How do you grip a surface that is both greasy and polar? Our site, on a DUF4912 domain-containing protein from Clostridium, mixes aromatic and aliphatic side chains, which favor burial, with strand backbone, which needs hydrogen bonds wherever water is displaced. We approach it with a minibinder of 77 residues. Every structure and outcome here is computed, with no experiment to confirm it.

Here is the target: MLQVDKSKIILMVQSANIVFCYFHISPIILKEFQDKYGEDAMINSKPALKIYCINNNIVTELETIFMHPLANNWYIHLDKAPMNLYVKIGRVLPDNSFVTFCISNIVTTPRKSQSEDKRVYYIDIFDDNK

And here is the starting binder: DEEIELIMEPPGKDAFGEDATIMIFQVRLNETVYIVLVVMKDNKPRNNSVYDDDTLELVVDEDVVQRVVSVIRKYLQ

The two are predicted to dock like this:
């Protein structure tokens, strides 16, 4: 296992208005976080995703999503499409500052008509097996 | 030299707000690992997207996509 303790967060486009993400935060990063902010850092902070939109090379923070503490995935719903976006995963401290654990890949959502009308089914074997 | 694992199968919604199932696969072809999102609706795959697990970039090479999809096809039979 070559990448066992590496943190990552991955965005995958589901549709024009839905991006799926899943993530793993390594115990090493969590220990570093606790060493820096205290043994109670995990109790006193909230896990969060910060959503960033890239438009004309300008990065804008769209929102902060507070996640369930045990979550390892999340569906991100967007009001607009198409959109270029990435996220930071981390924790919000009591003073409202954000500690970033890792940053996702950038994805581009399609236009609504493209996501619904022009898809190619690579896995239609369910119908072939009937 | 082909390996597949279903990583998760969370419940979700499609773009119209209707229930859909998402399947996330890890597919290894030789030394390269791909992560694949498959949207399932009415027991039928409606869409997929294939990402390189190391670079996290969308895979656009049709030969690679078809090979990855074929592995998933076999798994789902």
């Amino acid at each position: 296992m070559l990448q066992v303790d590496k943190s990552k967060i991955i965005l995958m486009v589901q549709s024009a208005n839905i991006v799926f993400c899943y993530f793993h935060i390594s115990p090493i990063i969590l220990k570093e976080f606790q060493d820096k902010y205290g043994e109670d850092a995990m109790i006193n902070s909230k896990p969060a995703l910060k959503i960033y939109c890239i438009n004309n090379n300008i990065v804008t923070e769209l929102e902060t999503i507070f996640m369930h503490p045990l979550a390892n995935n999340w569906y991100i719903h967007l009001d607009k499409a198409p959109m270029n976006l990435y996220v930071k995963i981390g924790r919000v401290l009591p003073d409202n500052s954000f500690v970033t654990f890792c940053i996702s890949n950038i994805v581009t959502t399609p236009r609504k008509s493209q996501s619904e009308d022009k898809r190619v089914y690579y896995i239609d074997i369910f119908d072939d097996n009937k | 030299d082909e390996e597949i694992e279903l990583i998760m199968e969370p419940p979700g919604k499609d773009a119209f707000g209707e229930d859909a199932t998402i399947m996330i696969f890890q597919v290894r072809l030789n030394e390269t690992v791909y992560i694949v999102l498959v949207v399932m609706k009415d027991n039928k795959p409606r869409n997929n997207s294939v990402y390189d697990d190391d670079t996290l970039e969308l895979v656009v090479d049709e030969d690679v996509v078809q090979r990855v999809v074929s592995v998933i096809r076999k798994y789902l039979q």

At the outset, the binder's Met8, Pro10, Ile24, Ile35 and Leu37 cover a patch formed by target Met12, Phe20 and Tyr22, while its fourth strand and helix meet target Ile123 and Phe126. Each round mutates the best design so far, which we call the reference.

## Round 1: A15P

Here is the call for A15P: predicted binding is down. Binder Ala15 sits in a loop, just brushing target Ser15 and Glu116. With proline, the complex cannot be placed reliably. Proline may restrict the loop unfavorably in this design, but we have no contacts to check that against. We keep the starting binder.

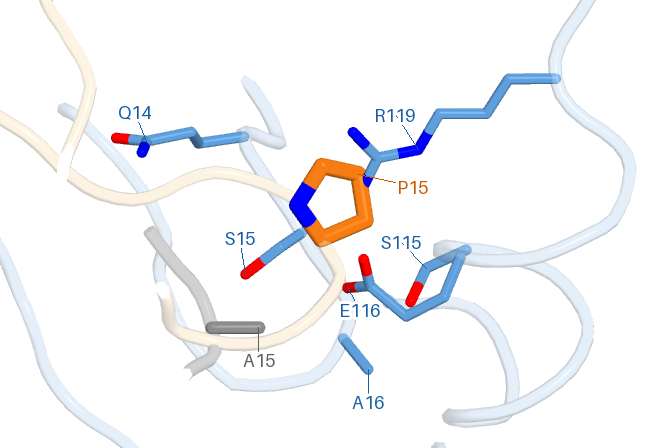
A15P overlaid on the earlier pose, with the old side chain gray, the new one orange, and target residues including Ser15 and Glu116 blue. These views use one predicted model apiece and draw its polar contacts as dashes; the text goes by what most predictions agree on, which may be fewer bonds.

## Round 2: A15L and S49K

The A15L, S49K variant is predicted to be a weaker binder than the reference. It enlarges the same loop residue and replaces Ser49, which hydrogen-bonds from the fourth strand to the backbone of target Val13. Again no dependable arrangement emerges, and we discard the pair without knowing which mutation is responsible.

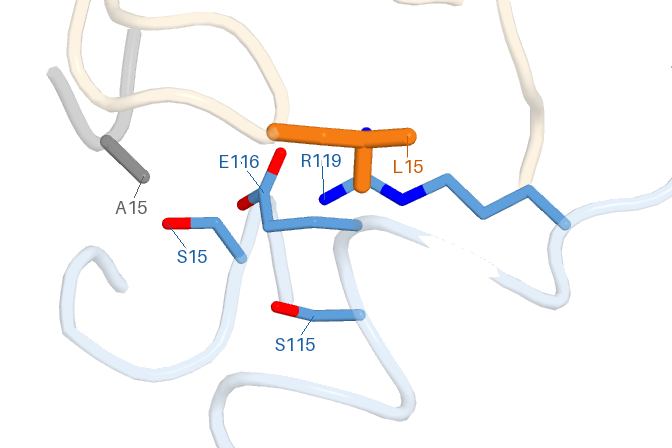
A15L overlaid on the earlier pose, near target Ser15, Glu116 and Arg119.

## Round 3: N47L

Now we evaluate N47L, and the modelled binding is tighter than the reference's. On the fourth strand, Asn47 only grazes target Gln14. Leucine rests against target Ile123, and their backbones hydrogen-bond. The binder shifts, giving up the Ser49 bond while Pro45 pairs with the backbone of target Ile125. A nonpolar side chain plausibly helps this strand settle alongside the target's chain. We carry N47L forward.

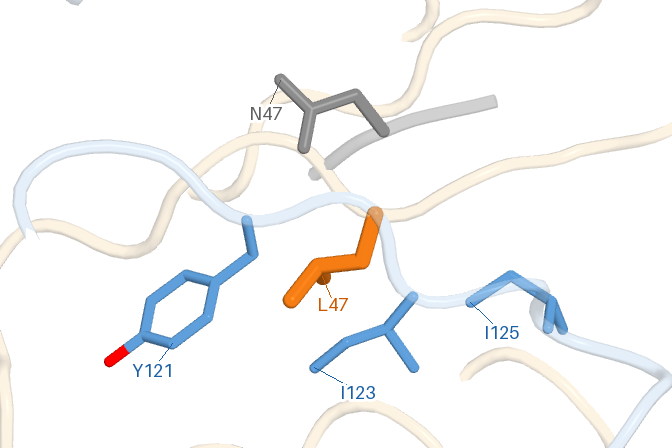
N47L with target Tyr121, Ile123 and Ile125, the old binder overlaid on the new pose.

## Round 4: M8R and V36S

Given M8R and V36S, the binder is predicted to bind much as before. On the first strand, Met8 lies against target Phe20 and Tyr22, whereas arginine hydrogen-bonds to target Asn72. Third-strand Ser36 loses valine's marginal contact with target Met12, and binder Arg46 gains a salt bridge to target Asp124. Polar gains may offset lost packing. The reference stands.

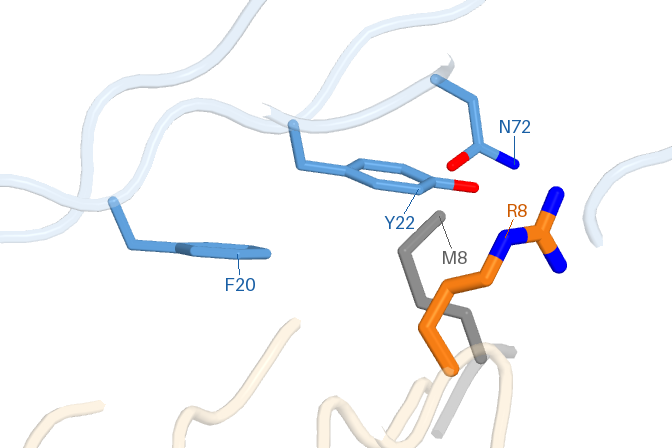
M8R beside target Phe20, Tyr22 and Asn72.

## Round 5: K13M

For K13M, we'd expect binding on par with the reference's. This first-strand position keeps its backbone hydrogen bond to target Gln14, and methionine adds packing against target Ile18 and His77. Meanwhile, binder Arg73 loses its salt bridge to target Asp128, perhaps cancelling the benefit. We keep lysine.

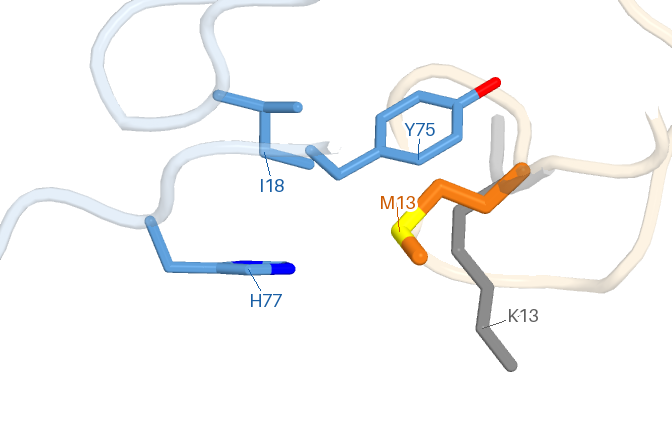
K13M beside target Ile18, Tyr75 and His77.

## Round 6: M8P and R46F

The prediction for M8P with R46F is that binding goes down. In the reference, Met8 covers target Phe20 and Tyr22, and fourth-strand Arg46 leans on target Ile123. The variant has no trustworthy placement. Proline lacks a backbone NH and could disturb the first strand, though we cannot separate its effect from phenylalanine's. Neither is kept.

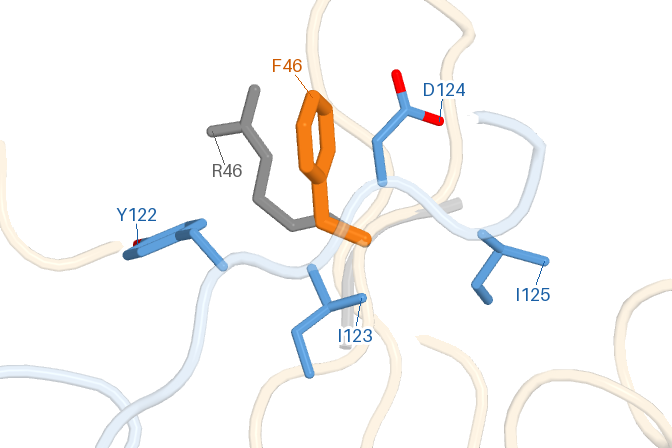
R46F beside target Tyr122, Ile123, Asp124 and Ile125.

## Round 7: L76W

The L76W variant is about level with the reference in computed binding. On the binder's helix, either side chain meets target Phe126. Nearby, binder Ile72 loses contact with target Ile125, so the larger ring seems to rearrange packing without improving it. Leucine stays.

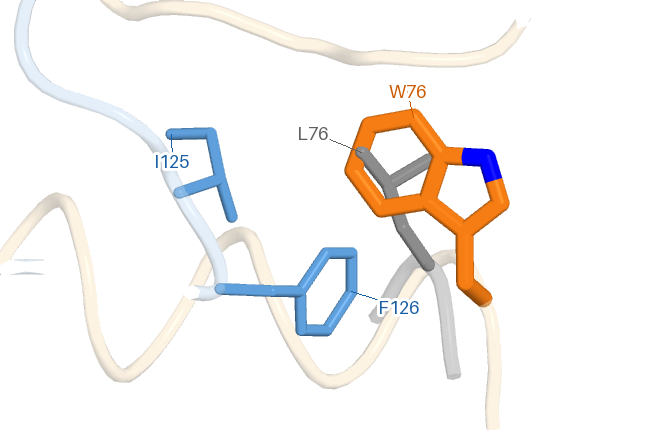
L76W beside target Ile125 and Phe126.

## Round 8: V60I

Next comes V60I, modelled as binding about as tightly as the reference. Binder Val60, in a loop, skims target Lys118 and Tyr121, and isoleucine skims only the tyrosine. An extra carbon at the rim probably buries too little to matter, and we keep valine.

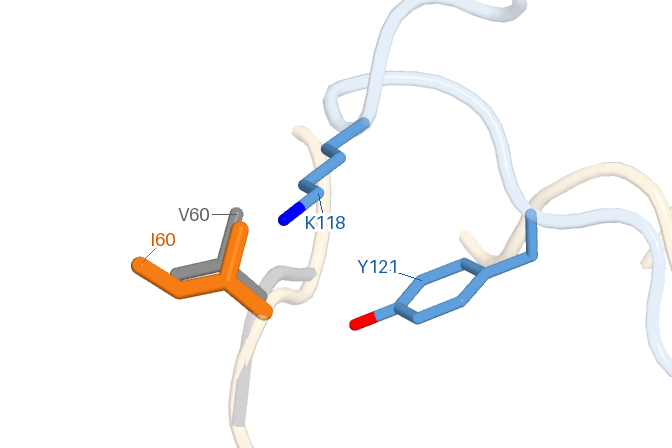
V60I beside target Lys118 and Tyr121.

## Round 9: L37F, P45W and V69W

If we introduce L37F, P45W and V69W, we expect worse binding. Third-strand Leu37 normally touches target Met12 and Phe20, while fourth-strand Pro45 and helical Val69 meet target Ile125. With aromatics at all three positions, no convincing complex appears. Crowding is a reasonable guess, and the reference is unchanged.

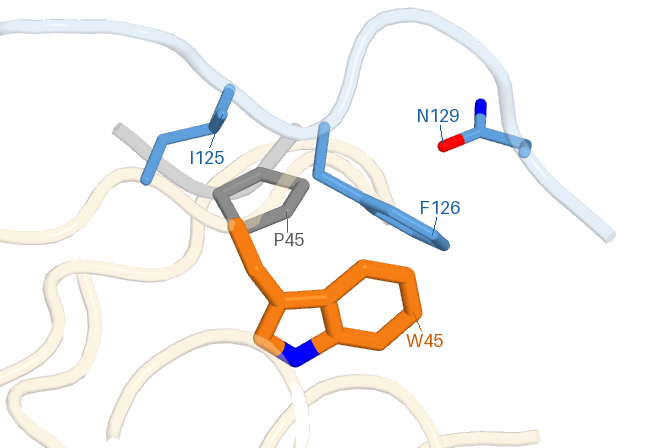
P45W beside target Ile125, Phe126 and Asn129.

## Round 10: R46H, Y51D and V69I

For R46H, Y51D and V69I, we'd expect weaker binding than the reference's. Binder His46 and Ile69 retain their predecessors' partners. On the fourth strand, Tyr51 covers target Ile10 and Met12 and hydrogen-bonds to the backbone of target Val13; aspartate keeps only Met12. Binder Asp53 also loses its salt bridge to target Lys8. A charge beside this greasy patch may be costly, although that change isn't isolated. We drop all three.

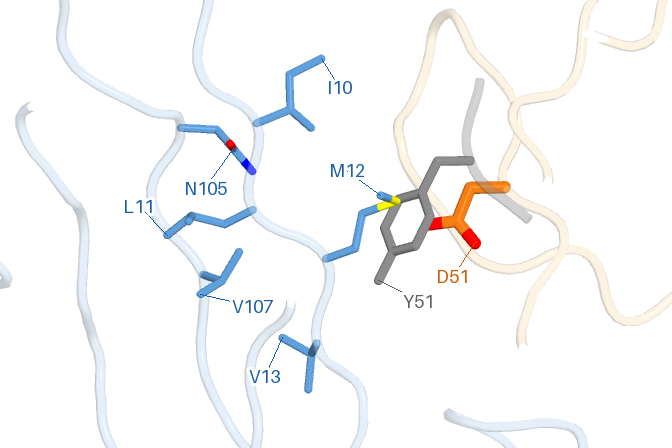
Y51D beside target Ile10, Met12 and Val13.

## Round 11: R46L, Y51T and V59L

The call for R46L, Y51T and V59L: computed binding falls. Binder Leu46 trades target Ile123 for Tyr122 and Asp124, Thr51 reaches only target Met12, and loop residue 59 loses its faint touch on target Tyr121. The binder moves, and its Lys13 and Asn48 lose hydrogen bonds to target Gln14. The cost may be spread across the interface. We keep the reference.

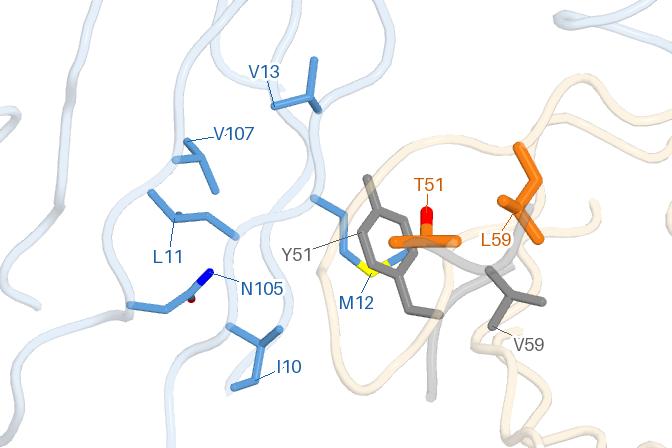
Y51T and V59L, with target Ile10, Met12, Val13 and Asn105.

## Round 12: M8I, L37W and L76I

The M8I, L37W, L76I variant is a weaker predicted binder than the reference. Binder Ile8 holds target Tyr22 but releases Phe20, while Trp37 and Ile76 preserve the old contacts. Around them, binder Ile22, Ile24 and Ile35 lose target Tyr75, Phe20 and Met12, respectively. Perhaps the bulky tryptophan props the surfaces apart. None goes forward.

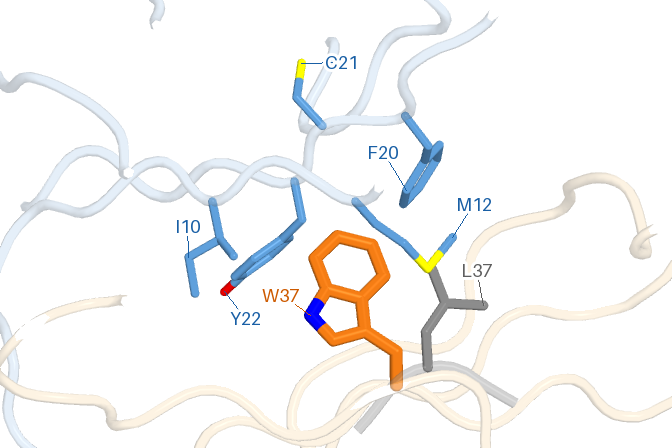
L37W beside target Met12, Phe20 and Tyr22.

## Round 13: P10E, A15P and L58Q

Here we evaluate P10E, A15P and L58Q, and predicted binding is tighter than the reference's. First-strand position 10 exchanges packing on target Phe20 for a hydrogen bond to target Asn73. Pro15 touches target Tyr122, as alanine does in the reference. In another loop, Gln58 stays against target Arg119 and adds a hydrogen bond to its backbone.

The new polar contacts may explain the gain, and we adopt all three mutations. Notice that A15P, unfavorable alone in the starting binder, is accommodated in this different setting.

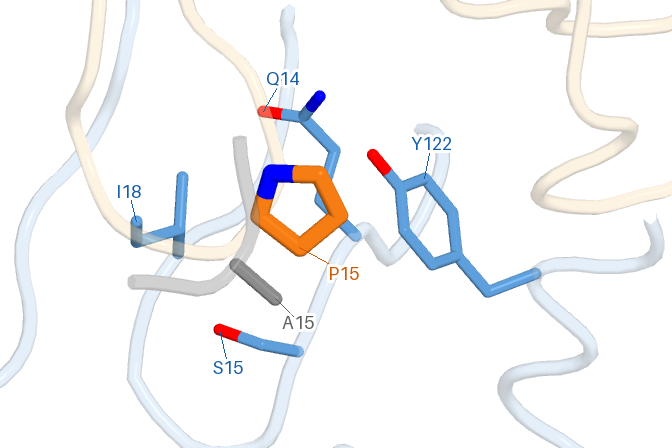
A15P beside target Gln14, Ser15, Ile18 and Tyr122.

## Round 14: P15A, L47N and Q58L

Give the binder P15A, L47N and Q58L, and it is expected to bind far worse. These reversions leave only P10E. Ala15 moves from target Tyr122 to Tyr75. Asn47 keeps the backbone bond to target Ile123 but loses that to Tyr122, and Leu58 has no stable partner. Even Glu10 loses its bond to target Asn73. P10E alone evidently cannot sustain the gains, so the reference stands.

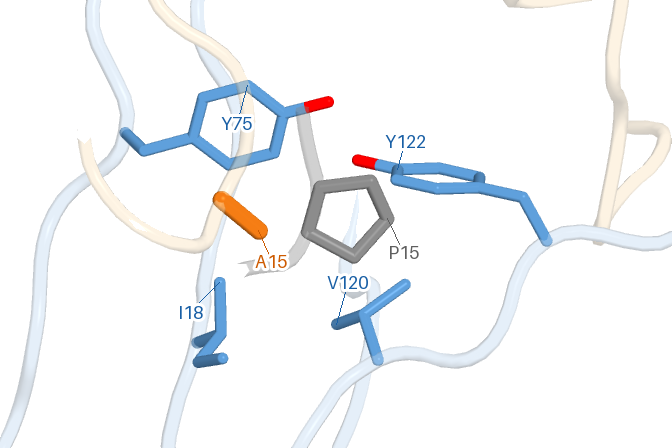
P15A with target Tyr75 and Tyr122, the old binder overlaid on the new pose.

## Round 15: P45L, L56Y and V69I

With P45L, L56Y and V69I, we'd expect binding to be weaker than the reference's. Binder Leu45 still pairs with target Ile125 but leaves Phe126. In its loop, Tyr56 keeps leucine's packing on target Ile10 and Asn105 but loses the backbone hydrogen bond to Asn105. Ile69 adds contact with target Ile123, apparently too little to compensate. We set these aside.

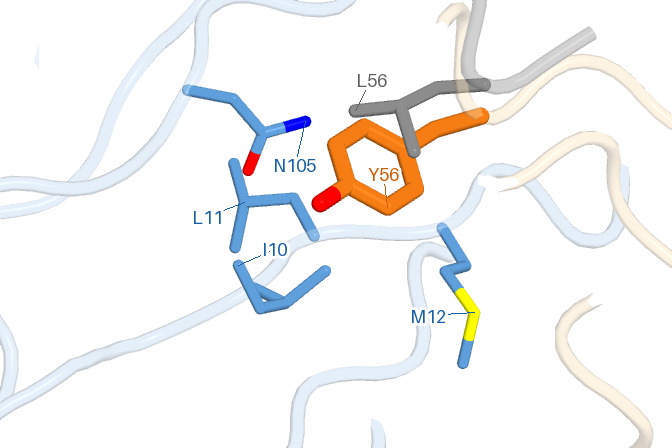
L56Y with target Ile10, Met12 and Asn105, the old binder overlaid on the new pose.

## Round 16: I22Q

Here is the call for I22Q: predicted binding is flat. On the second strand, glutamine preserves isoleucine's contact with target Phe20 and adds hydrogen bonds to target Gln14 and Tyr75. Those may merely repay the cost of stripping water from the amide, and binder Val59 loses a backbone bond to target Tyr121. Isoleucine stays.

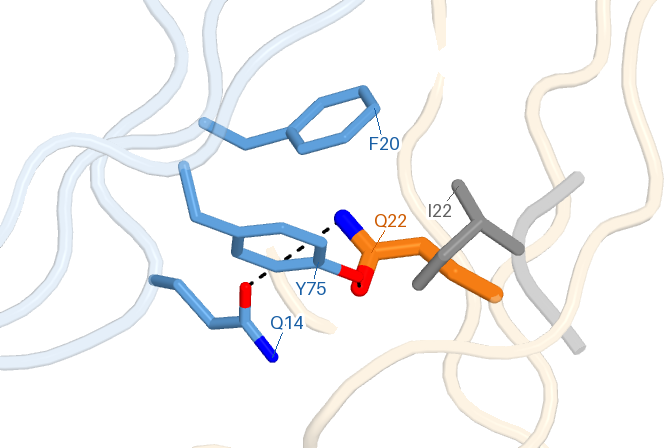
I22Q beside target Gln14, Phe20 and Tyr75.

## Round 17: I35R

The I35R variant is predicted to be a far stronger binder than the reference. On the third strand, Ile35 touches target Ile10. Arginine instead lies against target Met12 and hydrogen-bonds to Tyr22, so its long stem and polar tip seem suited to this mixed surface. Other contacts reorganize: target Asn73 now bonds to the backbone of binder Pro11 in place of Glu10. The mutation earns the credit, though its new bond may be only part of the reason. We carry it forward.

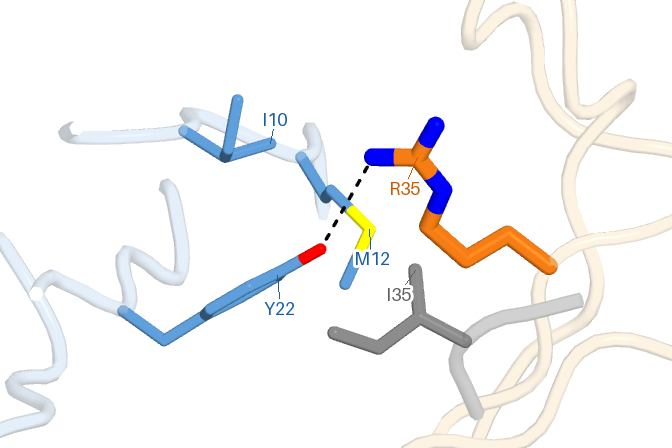
I35R beside target Ile10, Met12 and Tyr22.

## Round 18: S49A and Y51V

We turn to S49A with Y51V, and modelled binding is tighter than the reference's. Both fourth-strand positions surrender hydrogen bonds, Ser49 to target Gln14 and Tyr51 to the backbone of target Val13. Alanine makes only glancing contact, and valine stays on target Met12. Elsewhere, binder Leu37 gains target Tyr75, and Leu56 gains target Ile10. Smaller side chains may let their neighbors settle, though the contacts don't clearly explain the gain. We keep both.

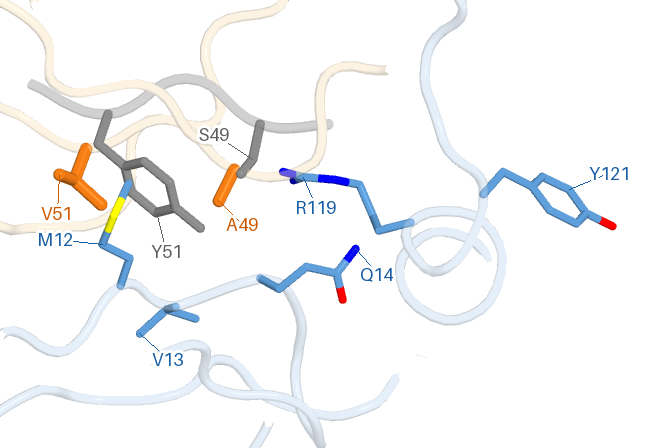
Y51V and S49A beside target Met12, Val13 and Gln14.

## What this target wants

The best design comes from round 18, with far better predicted binding than the start. It carries P10E, A15P, I35R, N47L, S49A, Y51V and L58Q.

Its sequence is: DEEIELIMEEPGKDPFGEDATIMIFQVRLNETVYRVLVVMKDNKPRLNAVVDDDTLEQVVDEDVVQRVVSVIRKYLQ

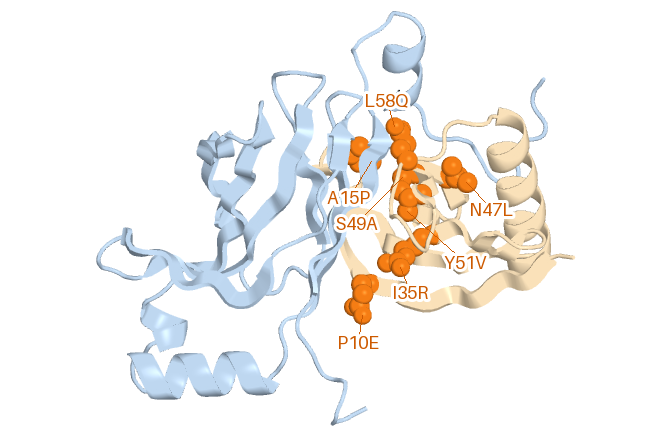
The final complex, with the target pale blue, the binder pale orange, and side chains that differ from the start as orange spheres.

The predictions favor a binder strand that pairs with the backbone of target Ile123 and Ile125, through Leu47 and Pro45. The binder's helix backs this up, with nonpolar Val69, Ile72 and Leu76 over target Ile125 and Phe126, and Arg73 bridging to target Asp128.

Across the target's strands, they favor moderately sized nonpolar side chains at binder positions 8, 24, 37, 51 and 56, with Arg35 reaching target Tyr22. Leu47 and Arg35 have the clearest support, since each improves predicted binding as a single mutation. Glu10, Pro15, Gln58, Ala49 and Val51 are supported only in combination.

They disfavor variants with large aromatics at binder positions 37, 45 or 56, proline at 8, or aspartate or threonine at 51, though each of those comes with other mutations. And they don't reliably reward extra hydrogen bonds, so judge each new side chain by what happens to the contacts around it.